# Editing a nanobody against a COQ10 START domain protein

The target was a coenzyme Q-binding protein COQ10 START domain-containing protein from a Deltaproteobacteria bacterium. The site lay along a helical stretch near its C-terminus, together with a neighbouring strand and loops. The binder was a nanobody of 113 residues.

Target sequence: MRLFTFILSFIIIQNITYGGELMSPIDTGFDIKSVLPLLNKGELGFVENSKVRPKQVSLFSLIEAKPDKVWEVLTDYEHYPEIFPSVLECKVAKMEGDTTFVDYKLDAVLYSIKYRLKHRHIPDKSIEISVVSGDLKSGEYRYDLYPYEDKTVLIYSIKASATDTSFILKKIVKKQPTMDEAINISTAIITLNNIKDAVKKRAKDNK

Starting nanobody: EVQLVESGGGVVQPGGSLRLSCVASRIRVSLSLIAWYRQTPGNQRDWLATIIGGSFKLYADSVKGRFTVSRDNAKNTVYLQMNSLRPEDTALYYCRDEFRSYWGQGTLVTVSS

The predicted pose of the binder on its target:
């Protein structure tokens, strides 16, 4: 209950029609500029107003770096185990134009799960991510980068069920389906914080 | 630089009780999914209990009714109250932040018959 409450105190819930696919909040006409003062104080999040699951969750975070520096972190796939503790292995399988196929091994505690994700890039602007194969059955994710002065508003969106990644999460969602969105919000915050930390570390190391 | 530090382990007789503590730093336990695990020599870690949010708790069948997970937000601490201990409960006990995939160092519980 309190996990939901602290995040939702900054969530702007808007009636946005997504059509059942993952959408960038930027493409919906959302006024990012109006929320910039709040982003200096923390993350903001959306939960899709829909009757159908999985519901899209989108989190906004202000990163103290220009988009190209954030992009370097987001696309450094083979160093993901150093950025994201739950990623045990991450390897570029192939590249086709603007699209990179990446193989992941994820820590599921009592076992590992392996899957391939497809990442379609618009440099310094967006990454669209979808499941190709493996232990994840489905899921859509994306990053959107919005430049703001010498900073970046990074938006991470998830339209996927958390039940594919852990038996504990599956048990939680089975008992209370609304926890699926709460778990996605929590993991998105952690993902964004890991990216912030990696950006800070690289800035410090490069001077 | 998240840290989870377990304590409260020790030697206890069968039928006894212990309370384990998992003290967190650099995260808030109220905003995390904290789970307890144990490991016996030669075996993989077994999930025991999970706490998320204010009062959402889950237990493995092997400990349900004997173990209780709880949280003190002011102390940033998750507890595992273990009652009616048996020799087979002898293990190294860990807490884990499930969202960050971060383990504590462990605390040893020995139930000697």
């Amino acid at each position: 209950m309190r996990l939901f409450t602290f995040i939702l105190s900054f969530i702007i819930i808007q009636n946005i029609t997504y059509g059942g696919e993952l959408m960038s909040p930027i493409d919906t006409g959302f006024d990012i500029k109006s929320v910039l003062p709040l982003l200096n104080k923390g993350e903001l999040g959306f939960v899709e107003n829909s009757k159908v699951r999985p519901k899209q969750v989108s989190l906004f975070s202000l990163i103290e770096a220009k988009p190209d520096k954030v992009w370097e972190v987001l696309t450094d796939y083979e160093h993901y185990p150093e950025i994201f503790p739950s990623v045990l292995e991450c390897k570029v399988a192939k590249m086709e134009g603007d699209t990179t196929f990446v193989d992941y091994k994820l820590d599921a505690v009592l076992y590992s799960i392996k899957y391939r994700l497809k990442h379609r890039h618009i440099p310094d602007k967006s990454i669209e991510i979808s499941v190709v194969s493996g232990d994840l059955k489905s899921g859509e994710y994306r990053y959107d980068l919005y430049p703001y002065e010498d900073k970046t508003v990074l938006i991470y969106s998830i339209k996927a069920s958390a039940t594919d990644t852990s038996f504990i999460l599956k048990k939680i969602v089975k008992k209370q389906p609304t926890m699926d969105e709460a778990i996605n919000i929590s993991t998105a915050i952690i993902t964004l914080n890991n990216i912030k930390d990696a950006v800070k570390k690289r800035a410090k190391d490069n001077k | 630089e998240v840290q989870l530090v377990e304590s409260g382990g020790g030697v206890v007789q069968p039928g006894g009780s212990l309370r384990l503590s998992c003290v967190a730093s650099r995260i808030r336990v109220s905003l995390s999914l904290i789970a307890w695990y144990r490991q016996t020599p030669g075996n993989q870690r077994d999930w025991l209990a999970t706490i998320i949010g204010g009062s959402f708790k889950l237990y493995a069948d092997s400990v349900k009714g004997r173990f209780t997970v709880s949280r003190d937000n002011a102390k940033n601490t998750v507890y595992l109250q273990m009652n009616s201990l048996r020799p087979e409960d002898t293990a190294l006990y860990y807490c884990r932040d499930e969202f960050r995939s971060y383990w504590g160092q462990g605390t040893l519980v020995t139930v000697s018959s």

Numbering runs sequentially along each chain rather than following an antibody scheme. Every structure and outcome here reflects a computed view of the interface, and none was measured in a laboratory. Each design was made from, and compared with, the best one so far, called the parent.

## 1. L33F

In the starting nanobody, L33 of CDR1 rested against the target's I172. The edit L33F replaced it with a larger, aromatic side chain.

Per the model, L33F probably impaired recognition of the target, and the parent was kept. The variant had no reliable pose, so its contacts could not be read. The rigid ring may have been hard to accommodate in these surroundings.

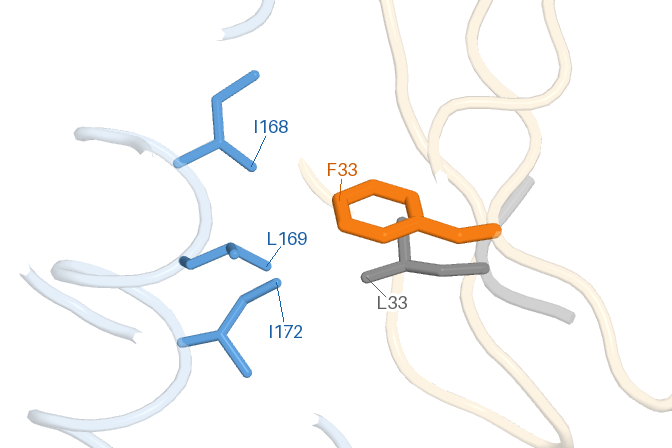
L33F near the target's I168, L169 and I172, with the old side chain in gray, the new one in orange and target residues in blue. These views use one predicted model apiece and draw its polar contacts as dashes; the text counts only contacts that most of the models share.

## 2. L58E and S101A

The nanobody's L58, in CDR2, lay against the target's K171 and K175, while S101, in CDR3, touched the target's S86. L58E introduced a negative charge, and S101A removed a hydroxyl.

It seemed from the prediction that this variant bound about as strongly as the parent, which stayed in place. E58 formed salt bridges with K171 and K175 and still packed on K171, while A101 touched S86 and D107. The charge pairing may have only repaid the cost of taking a carboxylate out of water, or S101A may have offset a gain.

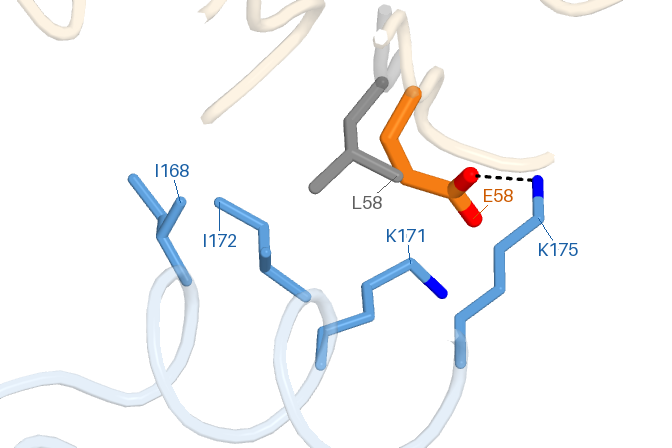
L58E with the target's I168, K171, I172 and K175.

## 3. F56Y

The ring of F56, in the nanobody's CDR2, sat against the target's I172, K175 and Q176. F56Y added a hydroxyl at its tip.

It would seem that F56Y left the predicted affinity lower, and it was dropped. No dependable pose emerged. One possible reason is that the hydroxyl entered a snug spot with no hydrogen-bonding partner.

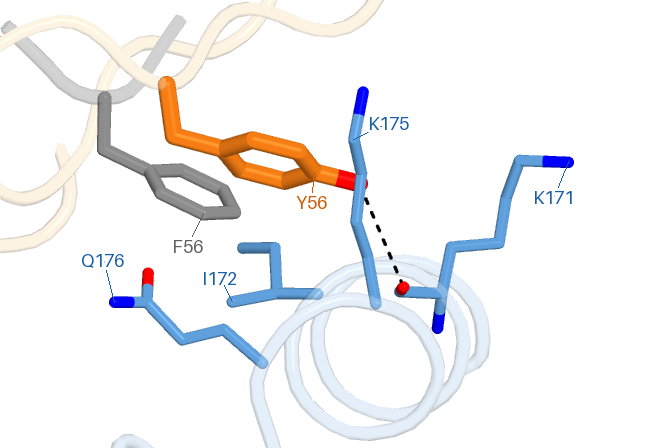
F56Y with the target's K171, I172, K175 and Q176.

## 4. L31H and L58N

L31, in the nanobody's CDR1, had no lasting contact with the target, whereas L58 leaned on the target's K171 and K175. L31H and L58N made both positions polar.

Judged against the parent, the variant's modelled hold was looser, so neither edit was kept. It could not be placed with confidence. Asparagine offers the lysines neither leucine's nonpolar surface nor an opposite charge, though L31H may have contributed too.

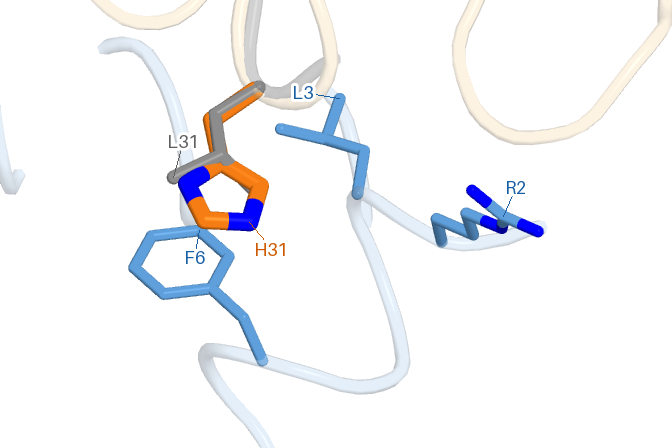
L31H, laid onto the parent's pose, near the target's R2, L3 and F6.

## 5. L31V and G54R

Neither L31 nor G54, in the nanobody's CDR2, touched the target consistently. L31V shortened one side chain, and G54R put a long, positive one in place of glycine.

Per the model, the pair probably weakened recognition, and the parent remained. The pose was uncertain, and the parent's contacts do not explain the loss. An effect on loop shape is possible.

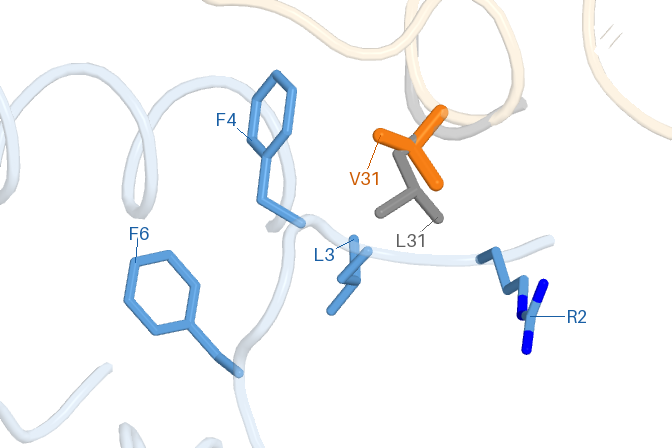
L31V near the target's R2, L3, F4 and F6.

## 6. F99L

In the nanobody's CDR3, F99 packed against the target's I183, S186, T187 and I190. F99L kept the position hydrophobic but made it smaller and more flexible.

It seemed that the F99L variant bound more strongly in the model, and it became the parent. L99 kept the contact with I190 and reached the target's L169, while the nanobody's T50 lost touch with the target's I168. This lone edit earned the credit, perhaps because a branched side chain settled among the helical residues more comfortably than a flat ring.

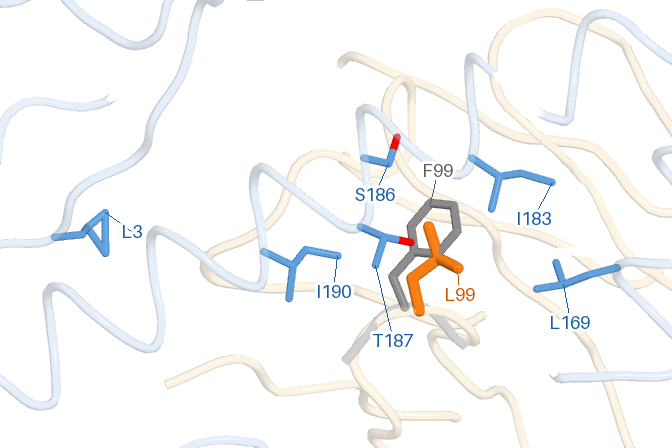
F99L with the target's L3, L169, I183, S186, T187 and I190.

## 7. R26A

R26, in the nanobody's CDR1, made no persistent contact with the target. R26A removed its charge and most of its length.

It would seem that R26A left the computed affinity where it was, so the F99L parent stood. A26 also stayed clear of the target, and the nanobody's I52 lost a contact with the target's I172 at no evident cost. The arginine apparently contributed little.

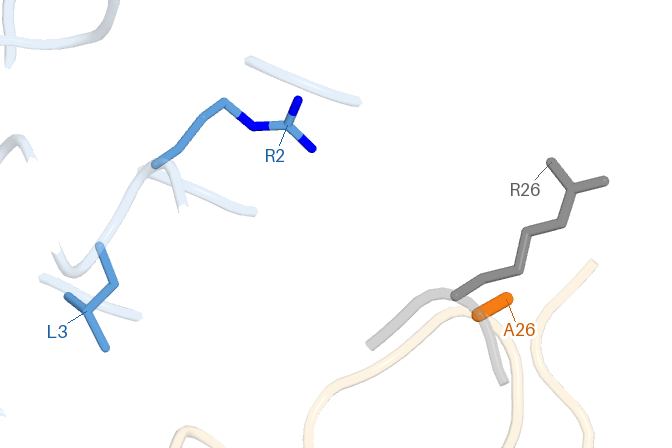
R26A near the target's R2 and L3.

## 8. F56Y and S101L

In this parent, the nanobody's F56 touched the target's I172 and K175, and S101 lay against the target's P85 and S86. F56Y was now combined with S101L.

Judged against the parent, the variant's predicted hold was far looser, and it was discarded. It had no trustworthy pose. F56Y had already been unfavorable alone, and leucine may also have crowded the loop beside position 101, though their shares could not be separated.

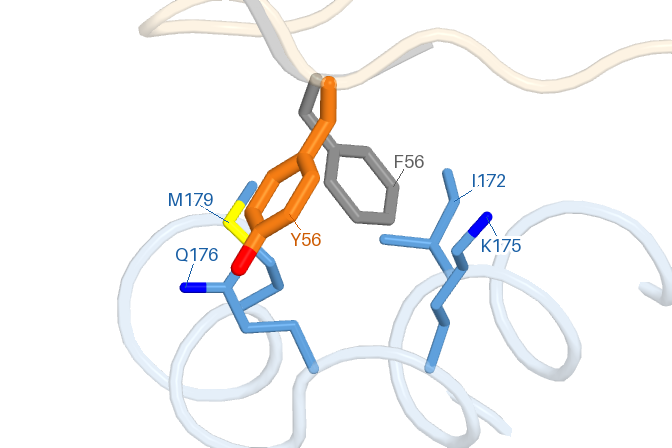
F56Y, laid onto the parent's pose, with the target's I172, K175, Q176 and M179.

## 9. L58Q and S101T

The nanobody's L58 rested on the target's K171, I172 and K175, with S101 still against P85 and S86. L58Q introduced a neutral amide, and S101T added a methyl branch.

Per the model, these edits probably impaired recognition severely, and neither was carried forward. The variant found no convincing position on the target. Glutamine resembles the glutamate of design 2 without its charge, suggesting that polarity alone was a poor substitute for leucine. Crowding by threonine could equally have been responsible.

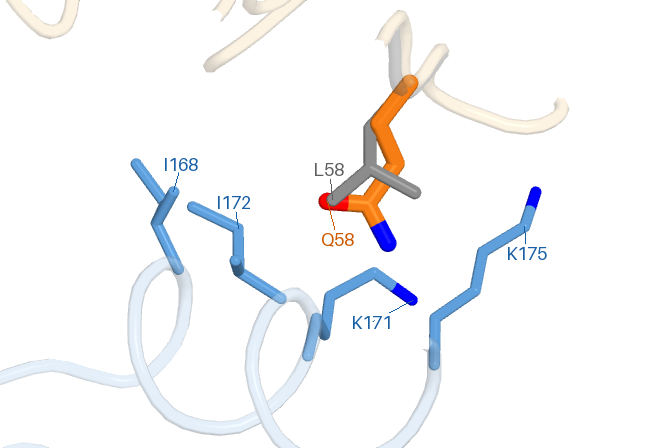
L58Q, laid onto the parent's pose, with the target's I168, K171, I172 and K175.

## 10. L33P and L99F

The nanobody's L33 touched the target's I172, and L99 touched the target's L169 and I190. L33P introduced proline into CDR1, while L99F restored the original phenylalanine.

It seemed that this variant bound far less strongly than the parent in the prediction, and it was set aside. Its pose was unresolved. L99F undid an earlier gain, and proline, which restricts the backbone and lacks an amide hydrogen, may also have distorted CDR1.

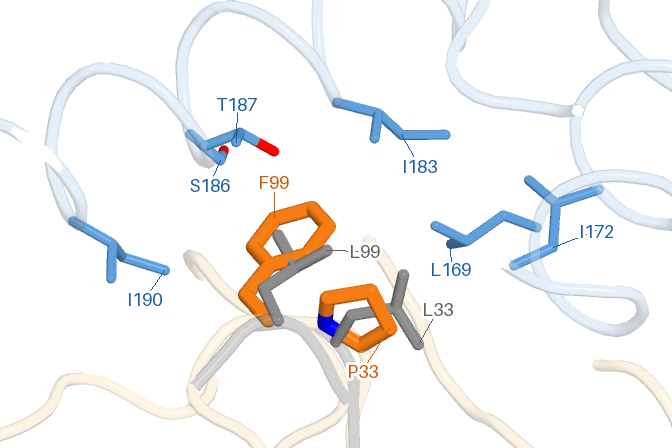
L99F and L33P with the target's L169, I172, I183, S186, T187 and I190.

## 11. L33F, K57R and E98V

The nanobody's L33 still rested on the target's I172. K57, in CDR2, only grazed the target's K175, and E98, in CDR3, only grazed V109 and I168. The edits were L33F, K57R and E98V.

It would seem that together they left the predicted affinity far higher, and all three passed into the new parent. F33 packed on the target's A182 and I183, V98 packed on I168 and L169, and R57 had no stable contact. Elsewhere, the nanobody's F56 reached the target's M179, and S101 packed against and hydrogen-bonded to the target's D107.

Replacing an acid with valine plausibly suited the hydrophobic surface around I168. No edit was isolated, but L33F had been unfavorable alone in design 1, so its effect apparently depended on other changes, perhaps those at 98 and 99.

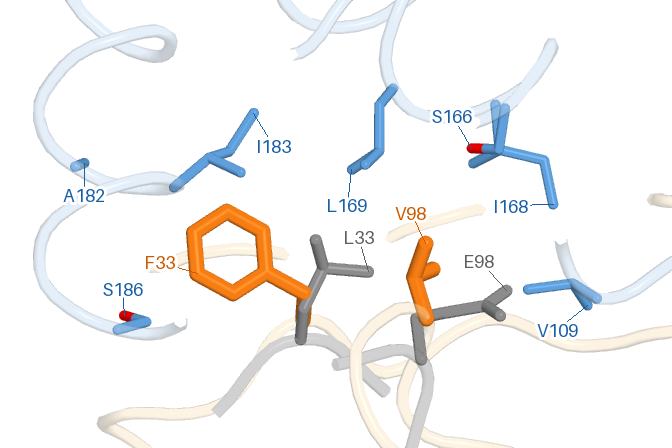
L33F and E98V with the target's V109, S166, I168, L169, A182, I183 and S186.

## 12. L58I, V98W and R100Y

The nanobody's L58 touched the target's K171 and I172, V98 touched I168 and L169, and R100, in CDR3, lay on I190. L58I moved a branch point, while V98W and R100Y introduced aromatic rings.

Judged against the parent, the variant's computed hold was much looser, and the parent was retained. I58 packed on K171, I172 and K175, and W98 on L169 and I183, but Y100 scarcely reached I190. The nanobody's L99 gained a backbone hydrogen bond to the target's S86 but left L169 and S186, and S101 left S86. The bulky rings may have pushed CDR3 out of its seat.

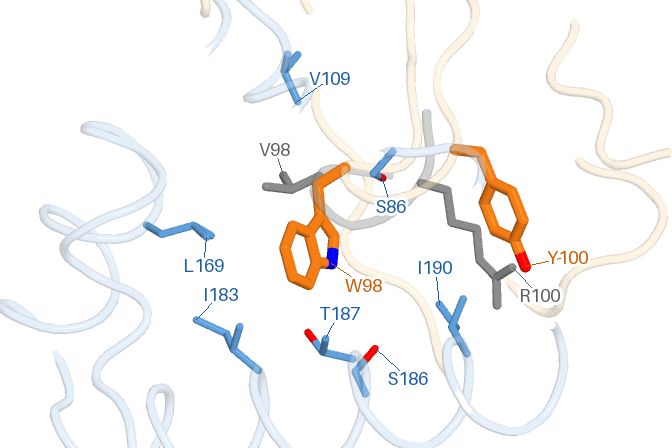
V98W and R100Y with the target's S86, V109, L169, I183, S186, T187 and I190.

## 13. G54P and L58D

The nanobody's G54 had no regular contact with the target, and L58 lay on the target's K171 and I172. G54P constrained the CDR2 backbone, and L58D introduced a short acidic side chain.

Per the model, the pair probably enhanced recognition greatly, and this design became the parent. D58 formed salt bridges with K171 and K175 and packed on K175, while P54 remained off the target. The nanobody's R96 gained a hydrogen bond to the backbone of the target's V109, although Y37 lost the target's I168 and V98 lost L169.

Glutamate had made the same salt bridges in design 2 without a net gain, so charge pairing alone did not explain the result. Aspartate's shorter reach, a stiffer loop or the different parent could each have mattered.

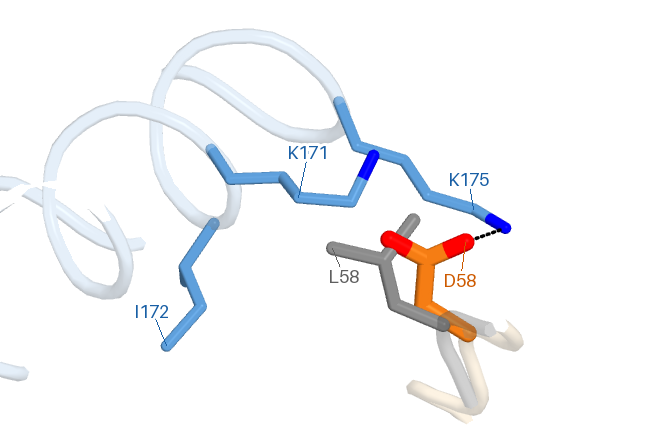
L58D with the target's K171, I172 and K175.

## 14. F33W and S101P

The nanobody's F33 packed on the target's A182, I183 and S186. S101 touched the target's P85, S86 and D107, and hydrogen-bonded to D107. F33W enlarged the ring, and S101P removed the hydroxyl and the backbone amide hydrogen.

It seemed that the variant bound far less strongly in the model, so both edits were dropped. The pose shifted, with W33 against I172, M179, A182 and I183, and the nanobody's I52 no longer on M179. P101 kept its neighbours but lost the hydrogen bond. That loss, or displacement by the larger ring, may have accounted for the decline.

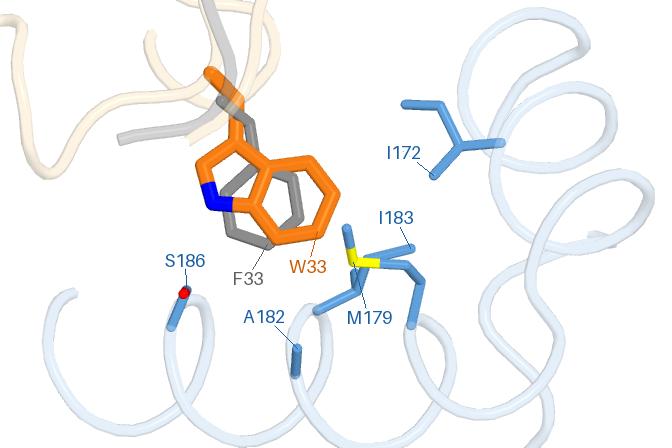
F33W with the target's I172, M179, A182, I183 and S186.

## 15. R28L, L31F and L99T

In the nanobody's CDR1, R28 lay on the target's F4 and L31 brushed the target's S186. L99 packed on the target's L169 and S186. The edits were R28L, L31F and L99T.

It would seem that they left the expected affinity far lower, and the parent stayed. No credible pose was found. Threonine may have been too short and polar to replace leucine beside L169, but the CDR1 edits could also have been at fault.

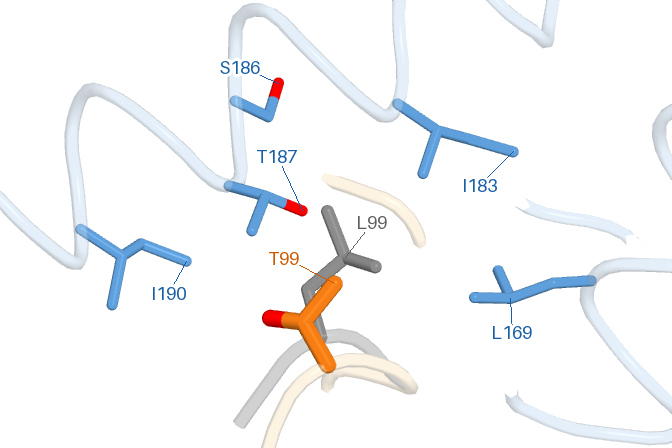
L99T, laid onto the parent's pose, with the target's L169, I183, S186, T187 and I190.

## The best design

Design 13 was the best overall, carrying L33F, G54P, K57R, L58D, E98V and F99L. It was predicted to bind far better than the start, with a confidently modelled interface.

Final nanobody: EVQLVESGGGVVQPGGSLRLSCVASRIRVSLSFIAWYRQTPGNQRDWLATIIGPSFRDYADSVKGRFTVSRDNAKNTVYLQMNSLRPEDTALYYCRDVLRSYWGQGTLVTVSS

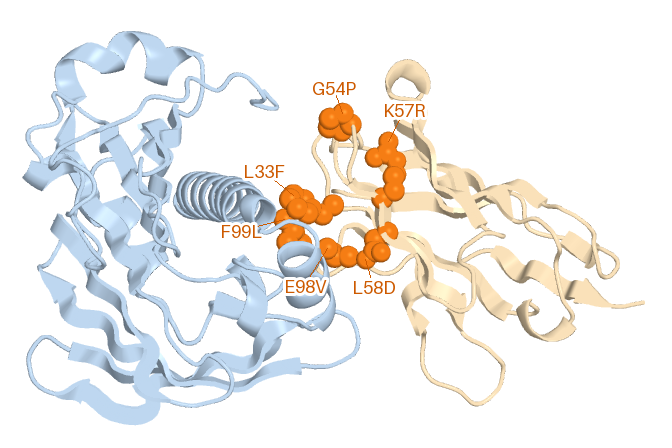
The final complex, with the target in pale blue, the nanobody in pale orange and side chains that differ from the start as orange spheres.

## What this target wants from a binder

The predictions favored closely fitted hydrophobic side chains against the target's helices. These were the nanobody's F33 on A182 and I183, V98 on I168, L99 on L169 and S186, and F56 on I172, K175, Q176 and M179. Leucine over phenylalanine at 99 was the only gain traced to a single edit, and F33 was favored only alongside other changes.

Around that core, the predictions favored complementary polar groups: the nanobody's D58, introduced with P54, facing the target's K171 and K175, and a small serine at 101 bonded to the target's D107. The unedited R96 also formed a salt bridge with D107. From the nanobody's framework, Y37 and W103 covered the target's V109 and L110, and W47 covered I168 and K171, though none of these was varied.

The predictions disfavored tyrosine at the nanobody's position 56. With less certainty, because the edits came in groups, they also disfavored neutral amides at 58, tryptophan at 33 or 98, proline at 33, threonine at 99, tyrosine at 100, and leucine, threonine or proline at 101.